# Editing a minibinder against a Xenorhabdus lipocalin-like protein

Our target is a lipocalin-like domain-containing protein from Xenorhabdus.

Target sequence: MADWDLKHMHMTFINNTDFSFTLGNFGINMKEGTVDPYPPDSIGSHETVTINARSTSLVMGLEGTITYYAQGNNGRMDIYIDMPIFGGNTFTVTFYELSDLTYTAENTTGKLKSNPIVTIKHK

Starting binder: VSKKEHRRNTLLMEIATQEKDIPIIRKKASARAYLKMKGLSAKQAIAIARQRIEDFKEALAENDAEDD

This is the structural model for those sequences.
């Protein structure tokens, strides 16, 4: 089992907003790889959490979307990750109905391991 | 979702991943080139994927047999 993890993204999310977020009922939509352990059910206002995604494929990368919904409105954020077999990583947070929010992301690079530090914040 | 249910879903996804590897290895030259960089032939990689499927199926059976 030790050589089954070919790619790993360890994400740290710092929610520097007044919104709390709840994982969508079908909020884990991985095209390649898995999110394991189960991601946090919520990301509270001013809370820091971690999310881990990994791939055990010999020939595919790690790619997918994790969706959280803002409590108290219809807003959501989609966290998209892509660690391809070759080429650069992609890490994107997209906000829907949350026009006052933005993010920063650091440490998104890495061929086998990536350790993004992500801050969700008000513009 | 329970710990048992999450582990079950993860194991099912891992099996599906290995099953997808096999046709990718057979059909895509870029996949075989990547494997060659890792020192693996297509035949060896398919054998690894098949062994992993069996190992994950065994783990799934053990998970399904556990009390929650």
């Amino acid at each position: 089992m030790a050589d089954w993890d070919l790619k790993h993204m360890h994400m740290t999310f710092i929610n520097n907003t007044d919104f709390s977020f709840t994982l969508g009922n079908f909020g884990i939509n991985m095209k390649e790889g898995t999110v394991d352990p189960y991601p946090p059910d919520s990301i509270g206002s001013h809370e820091t959490v971690t999310i881990n995604a990994r791939s055990t494929s010999l020939v595919m990368g790690l790619e997918g979307t994790i969706t959280y919904y803002a409590q108290g409105n219809n807003g959501r954020m989609d966290i998209y990750i892509d660690m391809p077999i070759f080429g650069g990583n992609t890490f994107t947070v997209t906000f829907y109905e949350l026009s006052d929010l933005t993010y920063t992301a650091e440490n998104t690079t890495g061929k086998l391991k990536s350790n993004p530090i992500v801050t969700i914040k008000h513009k | 979702v329970s710990k048992k249910e999450h582990r079950r879903n993860t194991l099912l996804m891992e099996i599906a991943t290995q099953e997808k590897d096999i046709p990718i290895i057979r059909k895509k030259a870029s996949a075989r080139a990547y494997l060659k960089m890792k020192g693996l032939s297509a035949k060896q990689a398919i054998a690894i994927a098949r062994q992993r499927i069996e190992d994950f199926k065994e783990a799934l059976a053990e998970n399904d047999a556990e009390d929650d």

All structures and binding effects here are predictions, not measurements, and may be mistaken.

## Helix 1 and the target's R54 and T56

We begin with E to D at position 14, in the binder's first helix. Predicted affinity is higher, and we carry the edit forward. D14 keeps the salt bridge to the target's R54 and the hydrogen bond to its T56, giving up only the packing against T56. Perhaps the shorter, less flexible acid is easier to hold in place.

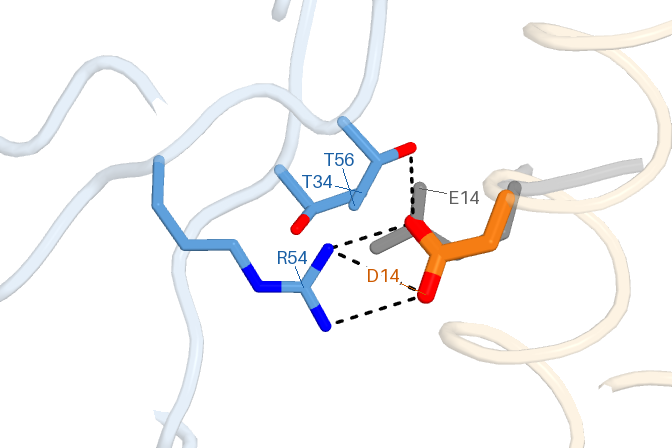
E to D at position 14, with the old side chain gray, the new one orange, and target T34, R54 and T56 blue. The close-ups each come from a single predicted structure, whose polar contacts are dashed; the text follows the consensus of the predictions, so the two can differ.

Next come M to P at position 13, D to E at position 14, and F to L at position 56. This design comes out far behind in the prediction. P13 loses methionine's contact with target T34, and the binder's Q18 and R52 lose hydrogen bonds to target T56. Proline may distort the helix, though we can't separate its effect from the others.

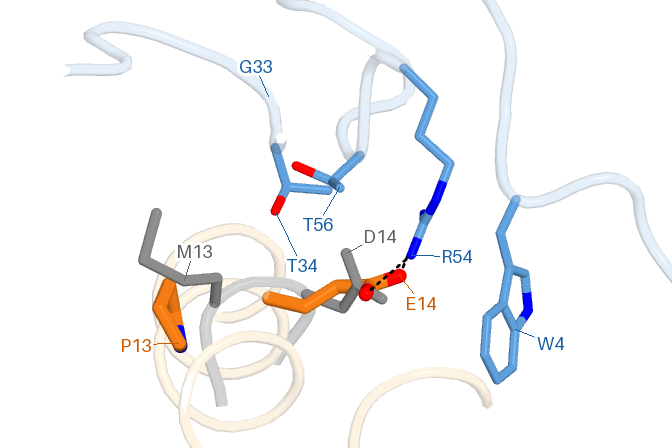
M to P at position 13 and D to E at position 14, with target T34, R54 and T56.

## The flanks, near the target's Y38 and M1

Now take H to V at position 6, K to Y at position 38, and R to F at position 52. The combination is predicted to be severely damaging. Before, H6 hydrogen-bonds to target V35, D36 and Y38, and R52 to the backbone of target T56. Afterward, the binder can't be placed reliably, so we have no new contacts to read.

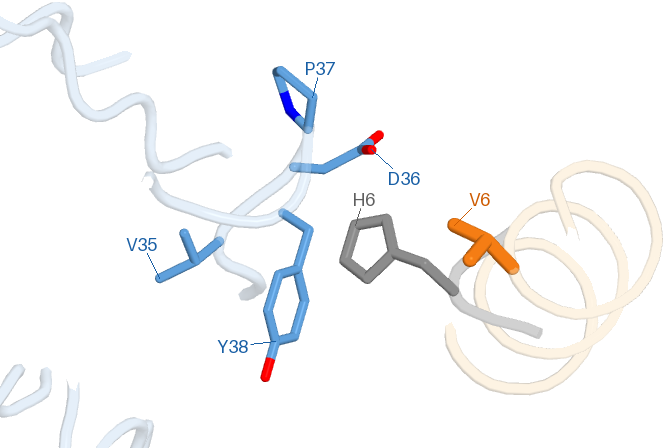
H to V at position 6, with target V35, D36, P37 and Y38.

What about V to A at position 1, Q to T at position 18, and R to P at position 52? Predicted affinity is much lower. Positions 18 and 52 lose their hydrogen bonds to target T56 and now lie near target M1. A1 finds new hydrogen bonds, but the binder's H6 and D14 lose some, suggesting a shift into a poorer fit.

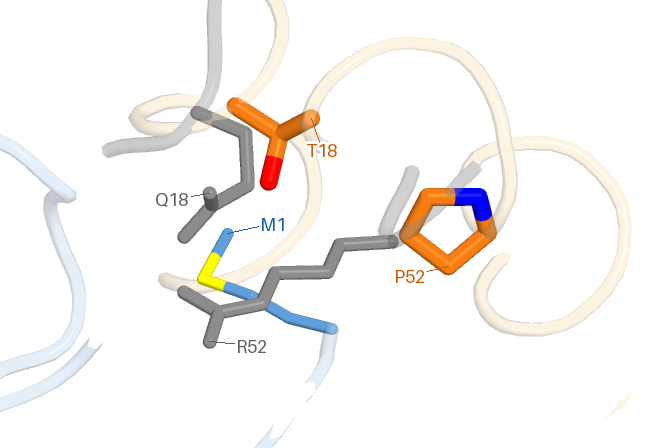
Q to T at position 18 and R to P at position 52 near target M1, with the old binder overlaid on the new pose.

A single edit, R to Y at position 52 in helix 3, gives a poorer predicted binder. The ring rests against the target's M1 and W4, but the hydrogen bond to its T56 backbone is gone. The new packing apparently doesn't cover the cost.

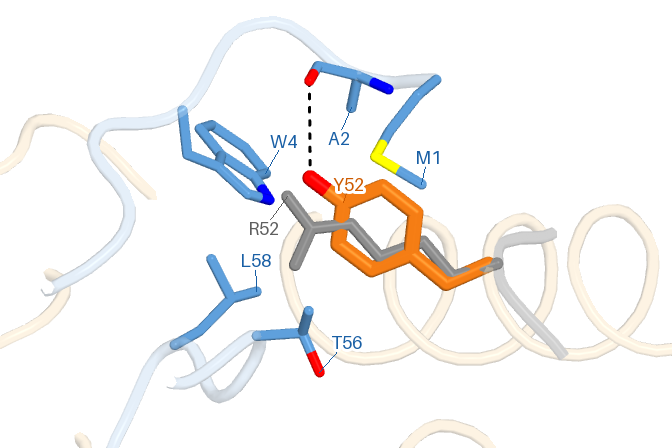
R to Y at position 52, with target M1, W4 and T56.

We pair H to A at position 6 with Y to F at position 34, and the edits are predicted to strongly destabilize the complex. A6 still touches target Y38 but lacks histidine's hydrogen bonds. In helix 2, F34 keeps target I85 and loses F86. Either loss could matter.

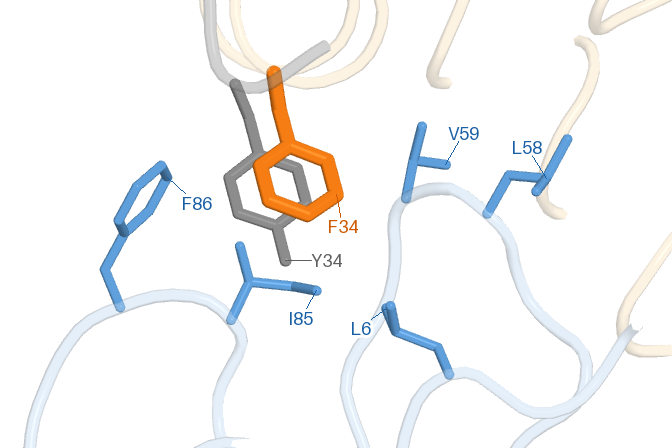
Y to F at position 34, with target V59, I85 and F86.

## Helix 1 and the target's T34 and D36

With D to R at position 14, predicted affinity is far lower. The salt bridge switches from target R54 to target D36, while the binder's H6 loses hydrogen bonds to target D36 and Y38. A positive charge probably sits badly beside R54, even when it finds another partner.

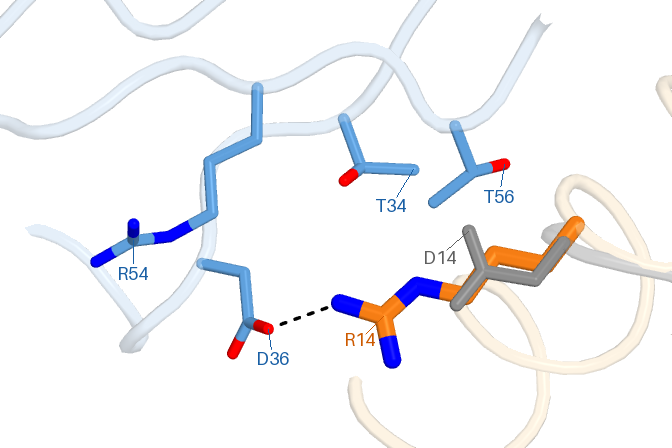
D to R at position 14, with target D36, R54 and T56.

Our next design has T to V at position 10 and T to S at position 17. It comes out ahead in the prediction and becomes the best design so far. V10 retains contact with target D36 and adds T34, while the smaller S17 only grazes target G33, S57 and M60. Replacing a hydroxyl with a methyl may improve packing at position 10, but neither edit is tested alone.

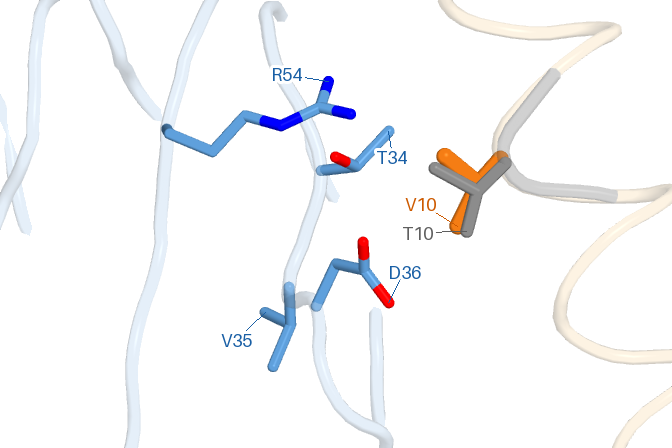
T to V at position 10, with target T34 and D36.

Consider M to W at position 13, D to H at position 14, and K to M at position 38. This is a much poorer predicted binder. W13 still meets target T34, and H14 hydrogen-bonds to target T56, but the salt bridge to target R54 disappears, a plausible cause. M38 also gives up lysine's faint contacts.

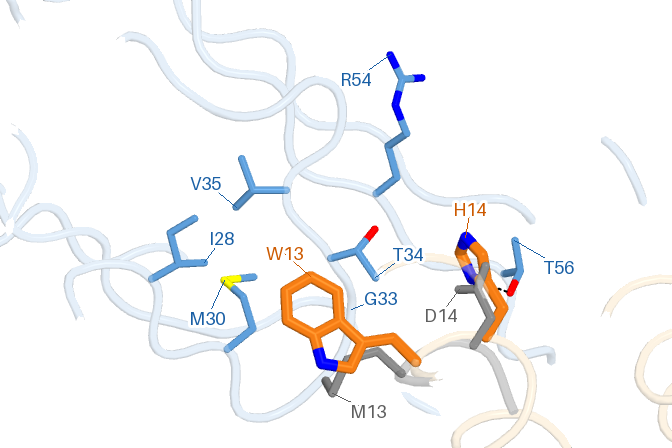
M to W at position 13 and D to H at position 14, with target T34, R54 and T56.

## Around the target's S57, L58 and V59

Here we try D to S at position 14 and D to N at position 21. The pair is predicted to be highly damaging, and no trustworthy arrangement of the complex emerges. Both edits remove a negative charge: D14 pairs with target R54, and D21 hydrogen-bonds to target S57 and the L58 backbone. Neutral replacements may hold these sites less well.

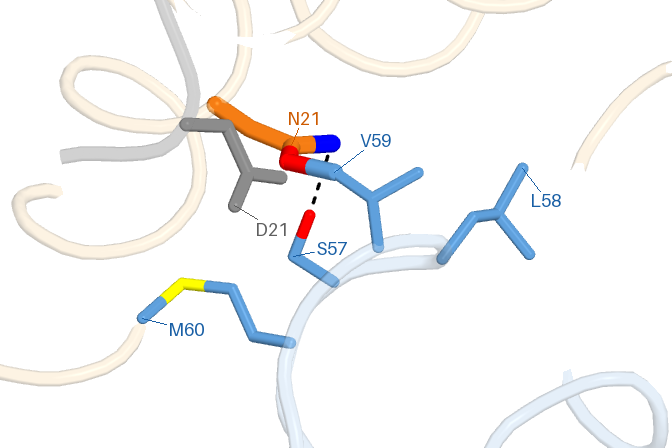
D to N at position 21, with target S57, L58 and V59.

Then we make V to A at position 1, A to V at position 31, and Y to L at position 34. The prediction puts this design far behind. A1 lets go of target Y38, yet V31 still meets target V59, and L34 still meets target I85 and F86. The contacts don't readily explain so large a drop.

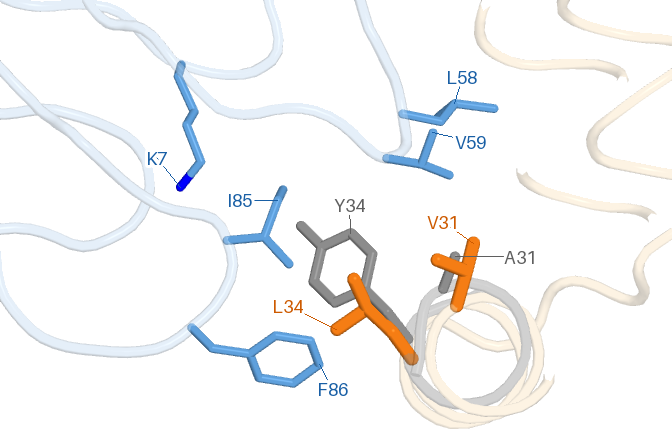
A to V at position 31 and Y to L at position 34, with target V59, I85 and F86.

Together, A to S at position 49 and D to P at position 67 are predicted to be advantageous, so we keep both. S49, in helix 3, just brushes target L58, and position 67, in the tail, makes no lasting contact before or after. The interface offers little explanation.

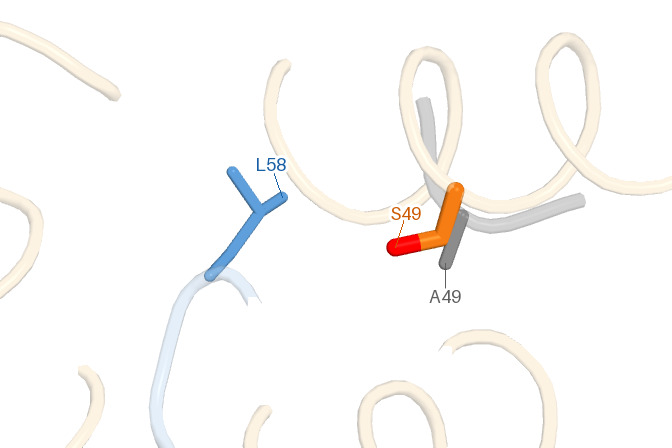
A to S at position 49, with target L58.

Suppose we add V to R at position 10 and D to E at position 21. Predicted affinity is much lower, and the binder's placement becomes uncertain. Arginine may be too bulky where V10 meets target T34 and D36, or glutamate too long to reproduce D21's hydrogen bonds to target S57 and L58.

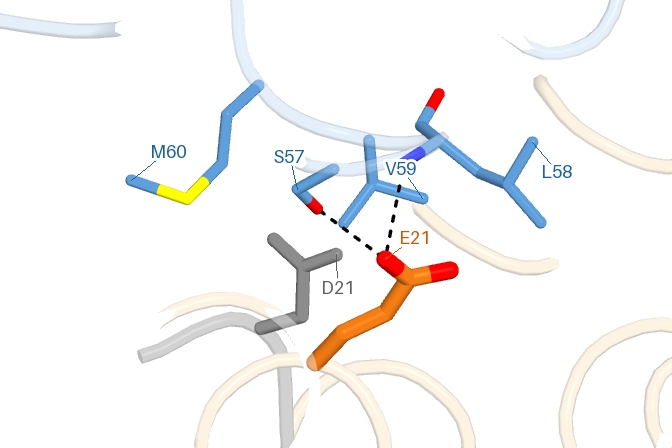
D to E at position 21, with target S57, L58 and V59.

## The rim: the target's Y38, M1 and F86

Moving outward, V to W at position 1 and F to Y at position 56 are predicted to destabilize the complex greatly. The old residues touch target Y38 and M1, respectively, whereas neither new ring settles against the target. The binder's H6, D14 and Q18 also lose hydrogen bonds, which S17's new bond to target T56 apparently can't offset.

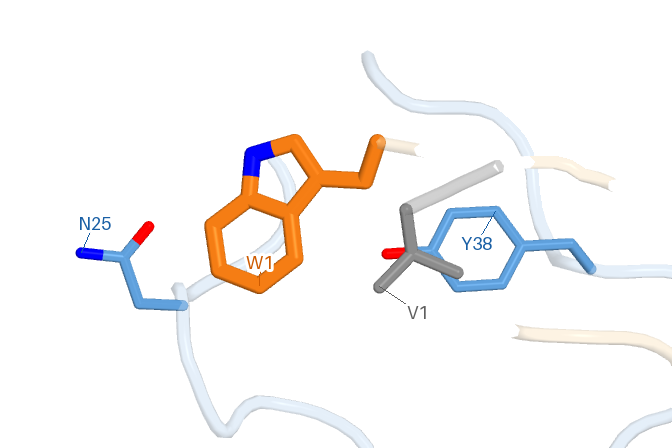
V to W at position 1, with target N25 and Y38.

Now we combine H to F at position 6, R to S at position 52, and F to Y at position 56. This is a better predicted binder, and all three edits stay. F6 trades histidine's hydrogen bonds for nonpolar contact with target I28, V35 and Y38. S52 leaves target T56 to touch its M1 and hydrogen-bond to its A2 backbone, while Y56 stays against M1. Since Y56 also appears in the previous design, it evidently doesn't decide the outcome by itself.

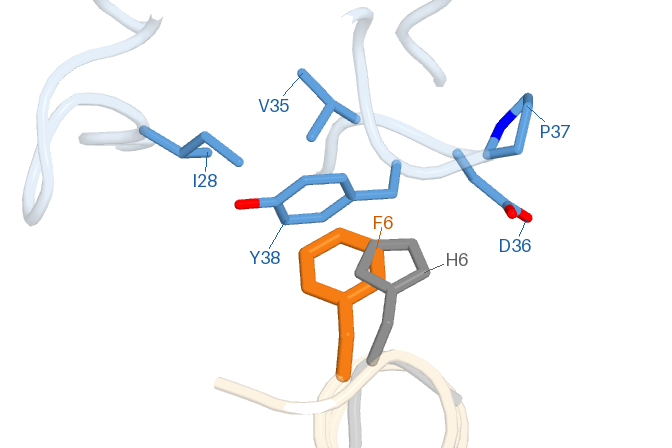
H to F at position 6, with target I28, V35 and Y38.

In helix 2, M to T at position 37 is predicted to be tolerated, with essentially no change. Methionine lies against target F86 and K111, whereas threonine only skims F86, suggesting that this contact contributes little. The best design so far keeps M37.

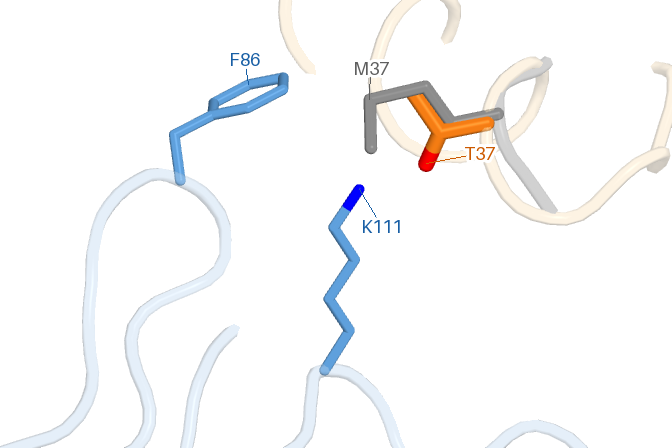
M to T at position 37, with target F86 and K111.

## The whole interface

The best design overall carries F6, V10, D14, S17, S49, S52, Y56 and P67. Its predicted affinity is far higher than the starting binder's, and its interface is modelled with confidence.

Final binder: VSKKEFRRNVLLMDIASQEKDIPIIRKKASARAYLKMKGLSAKQAIAISRQSIEDYKEALAENDAEPD

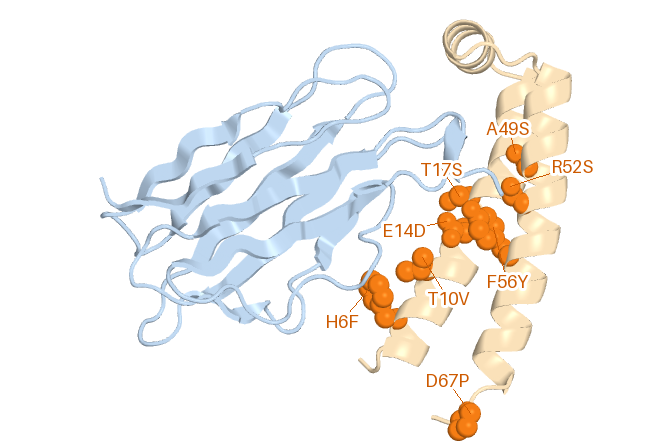
The final complex, with the target pale blue, the binder pale orange, and side chains that differ from the start as orange spheres.

So what does this target want? Along helix 1, the predictions favor a short acid at position 14, facing target R54. They also favor keeping Q18 and D21, which hydrogen-bond to the target loop from T56 to L58, although those positions change only in combination with others. Nearby, the binder's I24, I25, A31, Y34 and L35 form a largely nonpolar surface around target V59, with Y34 also reaching target I85 and F86.

Judging from grouped edits, the predictions favor a ring at position 6 against target Y38, valine at 10 with serine at 17, and a small polar residue at 52 beside target M1 and A2. They argue most directly against arginine at 14 and tyrosine at 52. More tentatively, they warn against prolines within helices, neutral residues at 14, small side chains at 6, and replacing V1, D21 or Y34.